# A minibinder interface on a CENP-V/GFA domain-containing protein

The binder covers a surface made largely of loops on a CENP-V/GFA domain-containing protein from Gammaproteobacteria. A proline-glycine turn lies beside a longer, partly acidic loop, and a patch of valine and aromatic side chains leads on to a polar helical edge. The binder, a helical protein of 94 residues, meets this surface mainly through its third and fourth helices.

Target sequence: MLSGSCLCGAVSYEIDAPIESASHCHCSQCRKAHGAAFATYGKVRREAFRYVAGADAVAEYHSSPGVTRTFCRHCGSNLQWLGGNEDPTYTSIALGTLDSPLPSVAQRHIYVGSKADWYVIADDLPQEHQY

Starting binder sequence: GREKIYELIMNADYEDEEAIEEVYDEILEEISKAPAEEQLEIGLEFMFIMYEELKEAIAEGASPEEIAKHKKRYNLMFNVSQELIDRRDAALRQ

This is the structural model for those sequences.
Amino acid sequence: MLSGSCLCGAVSYEIDAPIESASHCHCSQCRKAHGAAFATYGKVRREAFRYVAGADAVAEYHSSPGVTRTFCRHCGSNLQWLGGNEDPTYTSIALGTLDSPLPSVAQRHIYVGSKADWYVIADDLPQEHQY
Amino acid sequence: GREKIYELIMNADYEDEEAIEEVYDEILEEISKAPAEEQLEIGLEFMFIMYEELKEAIAEGASPEEIAKHKKRYNLMFNVSQELIDRRDAALRQ
């Protein structure tokens, strides 16, 4: 059982399955949404993810057709990413909100062609030009 | 124009990654013929069209193979739109 929460604590969730993989997304939308060099999302079975507190504080932003980004309306913490190009039996969780320890998980950088010019990737993880 | 973009999306060989990369470039080239301030809207328009077609295919009980092809068409326009966003953002920084 994994758990996580937003910055202000109003929203919390539980995950009753492993996080199967993680992506470090360097696309400009993720950089703007998170105010960061990249956003890290963990992929988990949708049926295993549930909000356990504050679901009514979760807001949605439809950033492009078929893409929904959820966040806490009070503090702004990003929570989920849902895209039409994803398997609908999965959801992507903003891993910065995870409170539980995470054992080693397969990771990769995606959209590295959109990488912020002030950031240098210094790890040996796989890099993809697109998703 | 828009007809050519739609034909490129529909006729692409989604099992051949080199063919997909060529179609991606052709779609971007065709969109580039429009005024710069309209280019992202064109990309998002086709992304929306592909998403609506994907939803219709699922609702009508299309085969897994057909649904997978609709997802690849959507993903192609997802990637085109991300590039157009990057181009807009690069222009704003100049």

All structures and effects described here are predicted by models, and none has been checked by experiment. Each mutant of the binder is made from, and compared with, the working design, meaning the best so far.

## The proline-glycine turn

Phenylalanine in place of Met47, together with histidine in place of Tyr51, gives a poorer predicted binder. Both positions are on helix 3. Met47 rests against the target's Ser64 and Pro65, whereas phenylalanine keeps only Pro65. Tyr51 spans the target's Gly66 and Gly84, while the smaller histidine lies on Pro65 and Gly66. The lost coverage may outweigh a new hydrogen bond from binder Tyr74 to the target's Gly84 backbone.

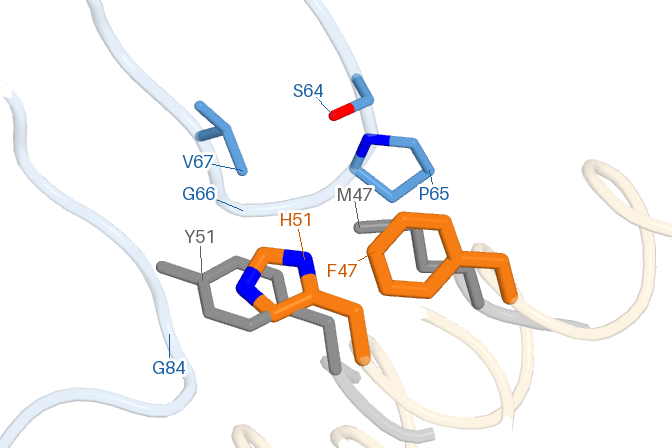
Phenylalanine in place of Met47 and histidine in place of Tyr51 near target Ser64 to Val67 and Gly84, with old side chains gray, new ones orange and target residues blue. Only one of the repeated predictions is pictured each time, with dashes for its possible hydrogen bonds; the text counts only contacts that most of the models share.

Methionine in place of Tyr74, on helix 4, is predicted to be damaging. The tyrosine links two target loops, hydrogen bonding to the backbone of Pro65 while lying against Gly84 and Asn85. The mutant cannot be placed reliably on the target, so its contacts are unknown, but the loss of both ring and hydroxyl is a likely cause.

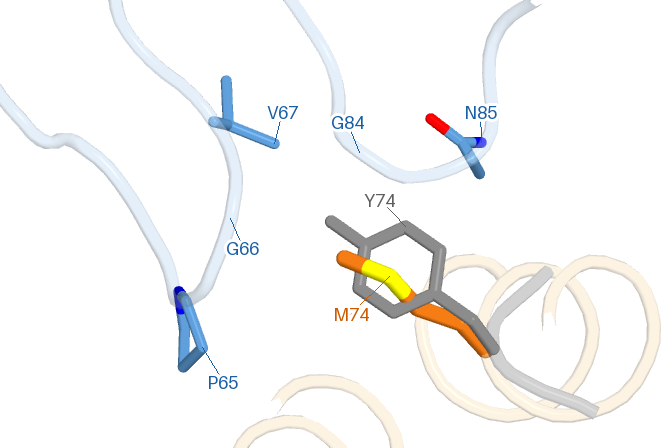
Methionine in place of Tyr74, with target Pro65, Gly66, Val67, Gly84 and Asn85.

## The acidic loop and the rim of the site

With tyrosine in place of Asn75 and alanine in place of Asp89, the predicted effect is strongly negative. Both original helix 4 residues make hydrogen bonds, Asn75 to the target's Asn85 and Asp89 to its Ser28. Alanine has no side-chain group for such a bond, and tyrosine may be too bulky to replace a small amide. No dependable structure of the complex emerges, and neither substitution can be singled out.

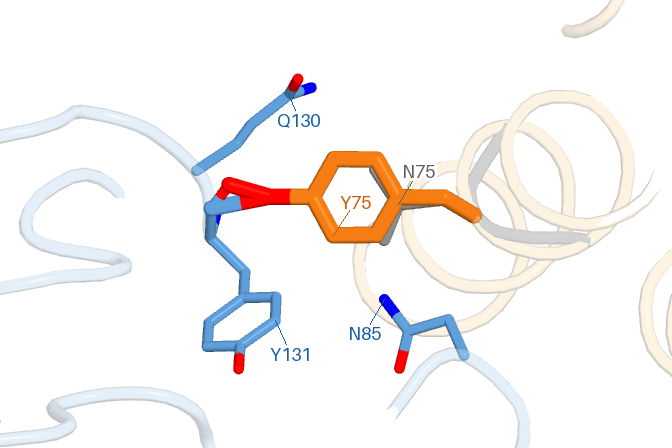
Tyrosine in place of Asn75, with target Asn85, Gln130 and Tyr131.

Phenylalanine in place of Leu54, on helix 3, is predicted to be tolerated, with no clear gain, and is not kept. Leucine only grazes the target's Gly84, and the larger ring does no more. Binder Lys71 settles against target Asn85, with little apparent consequence.

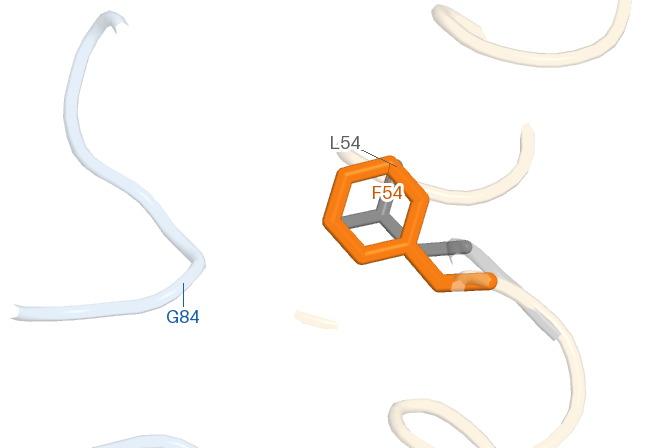
Phenylalanine in place of Leu54, with target Gly84.

Serine in place of Leu44 and glutamine in place of Lys71 leave predicted binding about the same, so the working design stands. On helix 3, Leu44 brushes the target's Ser64 and Pro65, and serine brushes only Pro65. On helix 4, Lys71 skims the acidic loop, while glutamine hydrogen bonds to the backbone of target Gly84. That gain may be offset elsewhere, since binder Tyr51 leaves Gly84 and binder Asn75 loses its bond to target Asn85.

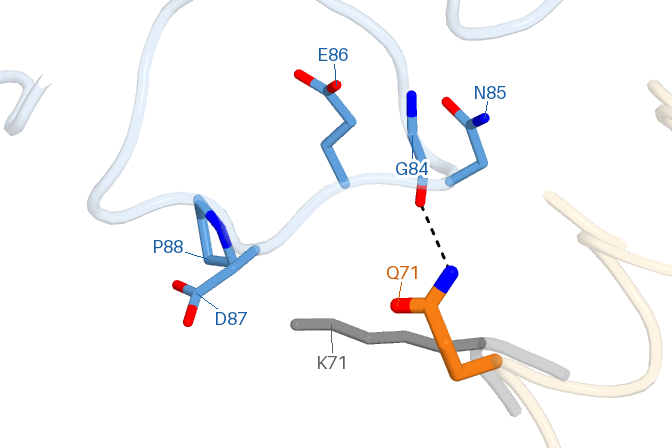
Glutamine in place of Lys71, with the target loop from Gly84 to Pro88.

The mutant with glycine in place of Met47 and arginine in place of Asp89 is predicted to bind worse. Glycine removes the side chain that covers target Ser64 and Pro65, and it tends to destabilize helices. Arginine reverses the charge of a residue that bonds to target Ser28. Either could matter, but the modelled complex is too uncertain to say which.

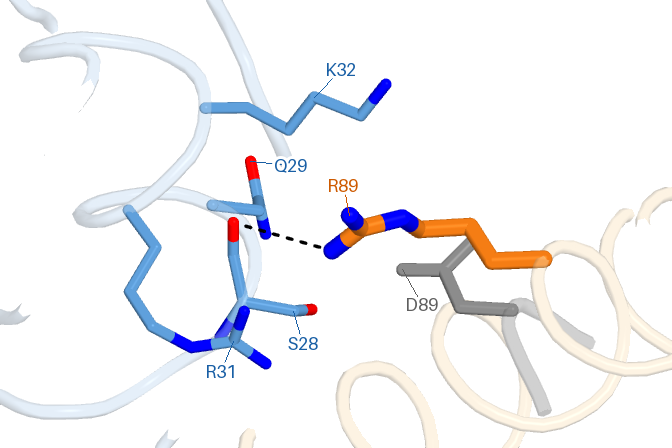
Arginine in place of Asp89, with target Ser28, Gln29, Arg31 and Lys32.

## The aromatic patch

Leucine in place of Phe78 has a negative predicted effect. From helix 4, the phenylalanine ring sits against the target's Val67, Trp81 and Tyr111, of which leucine reaches only Tyr111. Nearby, binder Gln82 moves its hydrogen bond from target Gln29 to Ser28 and meets Cys27. Leucine is still hydrophobic, so the patch probably needs the breadth of a ring as well.

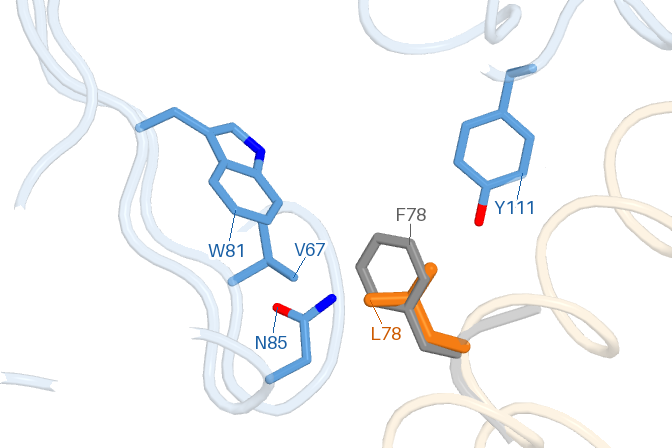
Leucine in place of Phe78, with target Val67, Trp81, Asn85 and Tyr111.

Combining isoleucine in place of Leu44 with leucine in place of Phe78 gives a far poorer predicted binder, with no trustworthy arrangement on the target. The drop is larger than with Leu78 alone, which suggests that isoleucine adds a cost. Its branching close to the backbone may suit the helix less well; the faint original contacts of Leu44 with target Ser64 and Pro65 do not explain the difference.

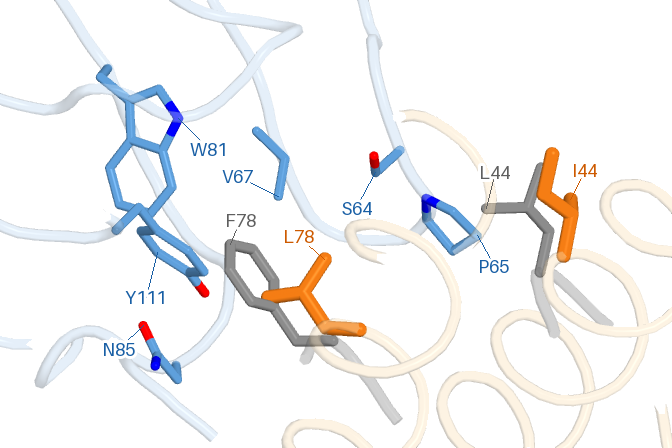
Leucine in place of Phe78 and isoleucine in place of Leu44, with target Ser64, Pro65, Val67, Trp81 and Tyr111.

## Hydrogen bonds from helices 4 and 2

Isoleucine in place of Leu44, paired with aspartate in place of Asn75, is predicted to be severely damaging. Aspartate is shaped like asparagine, but its side chain cannot donate a hydrogen bond to target Asn85, and it brings negative charge toward the acidic loop. This explanation is tentative, because the binder's position is unresolved and the isoleucine may contribute.

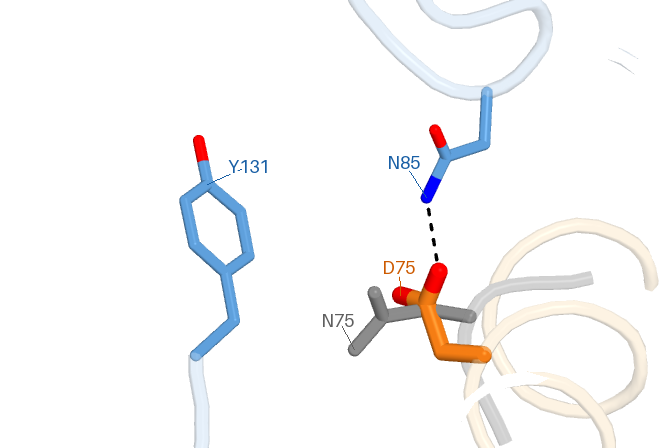
Aspartate in place of Asn75, with target Asn85 and Tyr131.

With valine in place of Tyr74 and asparagine in place of Asp89, the mutant is predicted to bind far worse. Its contacts cannot be assigned with confidence. Valine is short and has no hydroxyl, so it presumably fails, like methionine, to link target Pro65 with Gly84 and Asn85. Asparagine could in principle keep the bond to target Ser28, but its share in the result is unknown.

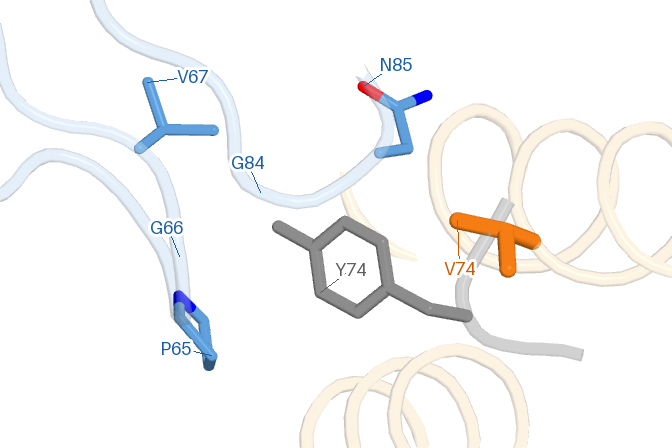
Valine in place of Tyr74, with target Pro65, Gly66, Val67, Gly84 and Asn85.

The predicted effect of histidine in place of Tyr24 and tyrosine in place of Leu54 is roughly neutral, and neither is retained. On helix 2, histidine preserves the hydrogen bond to target Gln130 but loses the packing against it. Tyr54, like leucine, hardly reaches target Gly84. Binder Lys71 gains contacts with target Asn85 and the Glu86 backbone, and binder Phe78 with target Tyr131, without a net benefit.

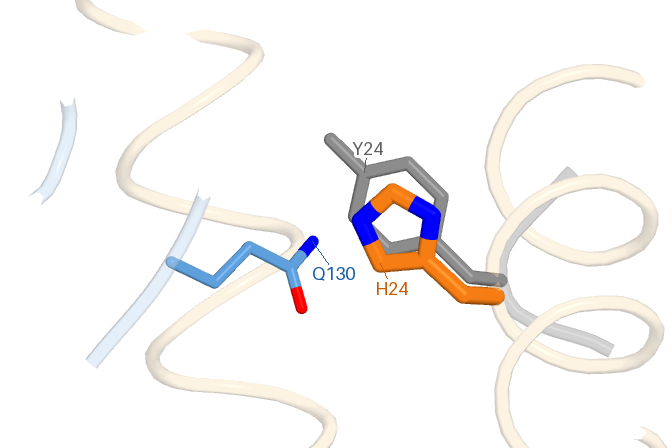
Histidine in place of Tyr24, with target Gln130.

## The backbone of the target loops

Arginine in place of Lys71 is predicted to be advantageous, and this mutant replaces the starting sequence as the working design. Where lysine has only glancing contact with the acidic loop, arginine hydrogen bonds to the backbone of target Gly84 and lies against Asn85. Its longer reach and flat guanidinium group probably allow both at once. Glutamine makes the same backbone bond in the earlier mutant, but without this packing.

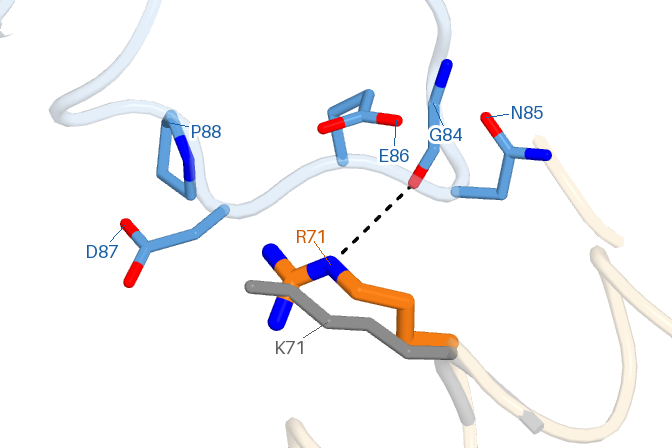
Arginine in place of Lys71, with the target loop from Gly84 to Pro88.

Glutamine in place of Met47 and arginine in place of Leu54 make a better predicted binder, and both are carried forward. Glutamine stays against target Pro65, as methionine does, and adds hydrogen bonds to Ser64 and the Pro65 backbone. Leu54 by now rests on target Gly84; arginine keeps that contact and bonds to the backbone of Gly84 and Glu86.

Binder Arg71 gives up its own bond to Gly84 and meets target Asp87. Binder Asn75 gains a bond to the target's Tyr131 backbone, and binder Phe78 loses contact with target Asn85. Both substitutions appear to give exposed polar groups a partner, though their contributions cannot be separated.

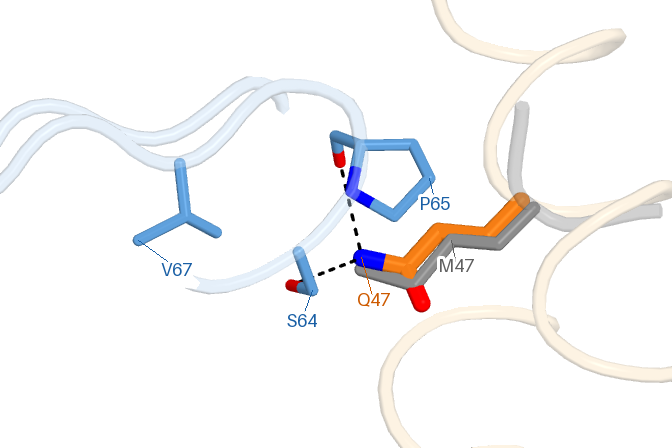
Glutamine in place of Met47, with target Ser64, Pro65 and Val67.

## The helical edge

The predicted effect of tyrosine in place of Leu44 and histidine in place of Gln82 is positive, and both join the working design. Leu44 at this stage lies on target Pro65 alone, whereas tyrosine covers Ser64 too and hydrogen bonds to Gln29. On helix 4, histidine gives up the glutamine's bond to Gln29 but fits against target Cys27 and Gln29 as well as Tyr111. Binder Ile58 also meets target Pro88. The pair may work by widening the packed surface while keeping a bonding partner for Gln29.

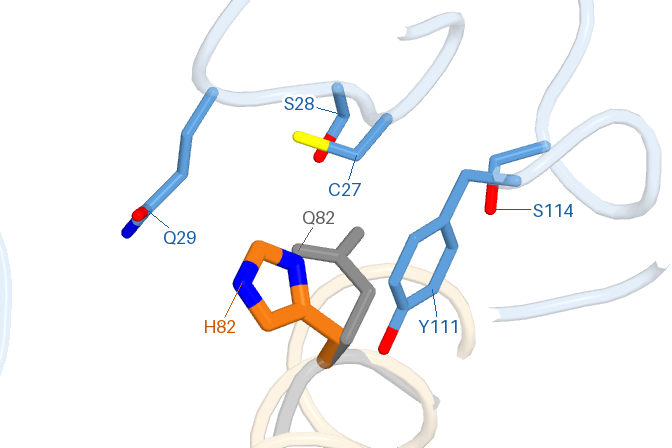
Histidine in place of Gln82, with target Cys27, Ser28, Gln29, Tyr111 and Ser114.

## The loops and the adjoining patch

A mutant with threonine in place of Gln47 and lysine in place of Arg71 is predicted to bind worse and is set aside. Threonine still touches target Pro65 but makes neither of glutamine's hydrogen bonds, probably because it is too short. Lysine remains against target Glu86 and Asp87 but loses Asn85. This fits the earlier preference for arginine, although either substitution could account for the decline.

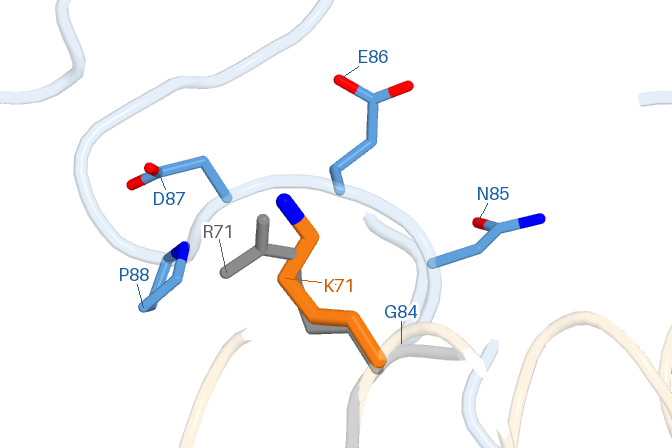
Lysine in place of Arg71, with the target loop from Gly84 to Pro88.

Leucine in place of Phe48 and tyrosine in place of Phe78 are predicted to be tolerated, with no clear advantage, and are not adopted. On helix 3, leucine rests on target Pro65 as phenylalanine does. Tyr78 keeps the contacts with target Val67, Trp81, Tyr111 and Tyr131, which supports the idea that the ring is what this patch needs.

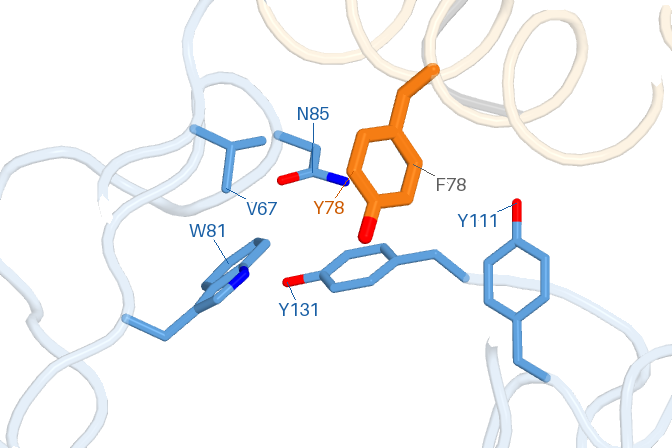
Tyrosine in place of Phe78, with target Val67, Trp81, Tyr111 and Tyr131.

## The whole interface

The best design carries Tyr44, Gln47, Arg54, Arg71 and His82. It is a far better predicted binder than the starting design, and its interface is modelled with confidence.

Final binder sequence: GREKIYELIMNADYEDEEAIEEVYDEILEEISKAPAEEQLEIGYEFQFIMYEERKEAIAEGASPEEIAKHRKRYNLMFNVSHELIDRRDAALRQ

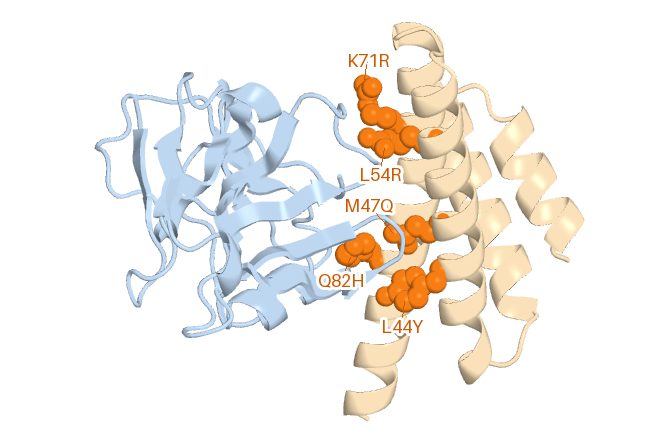
The final complex, with the target pale blue, the binder pale orange and side chains that differ from the start as orange spheres.

At the center of the interface, the predictions favor a binder with tyrosine at 74 to link the target's two loops, and phenylalanine or tyrosine at 78 to cover the aromatic patch. On the evidence of paired substitutions, they also favor keeping asparagine at 75 against target Asn85 and tyrosine at 51 across target Gly66 and Gly84.

Around that center, they favor side chains that both pack and offer hydrogen bonds. Arginine at binder position 71, facing the acidic loop, is the only gain seen in isolation. Glutamine at 47 and arginine at 54 are favored as a pair along the loop backbones, as are tyrosine at 44 and histidine at 82 around target Gln29. Binder positions 24 and 48 appear more permissive, and an aromatic ring at 54 brings no evident benefit.

The predictions argue against aliphatic replacements for binder Tyr74 and Phe78. Less directly, they disfavor isoleucine at 44, tyrosine or aspartate at 75, and glycine, threonine or phenylalanine at 47. Every mutant that replaces Asp89 is a poorer predicted binder, but each also alters another contact residue, and Asp89 is not among the final contacts, so its own importance remains unsettled.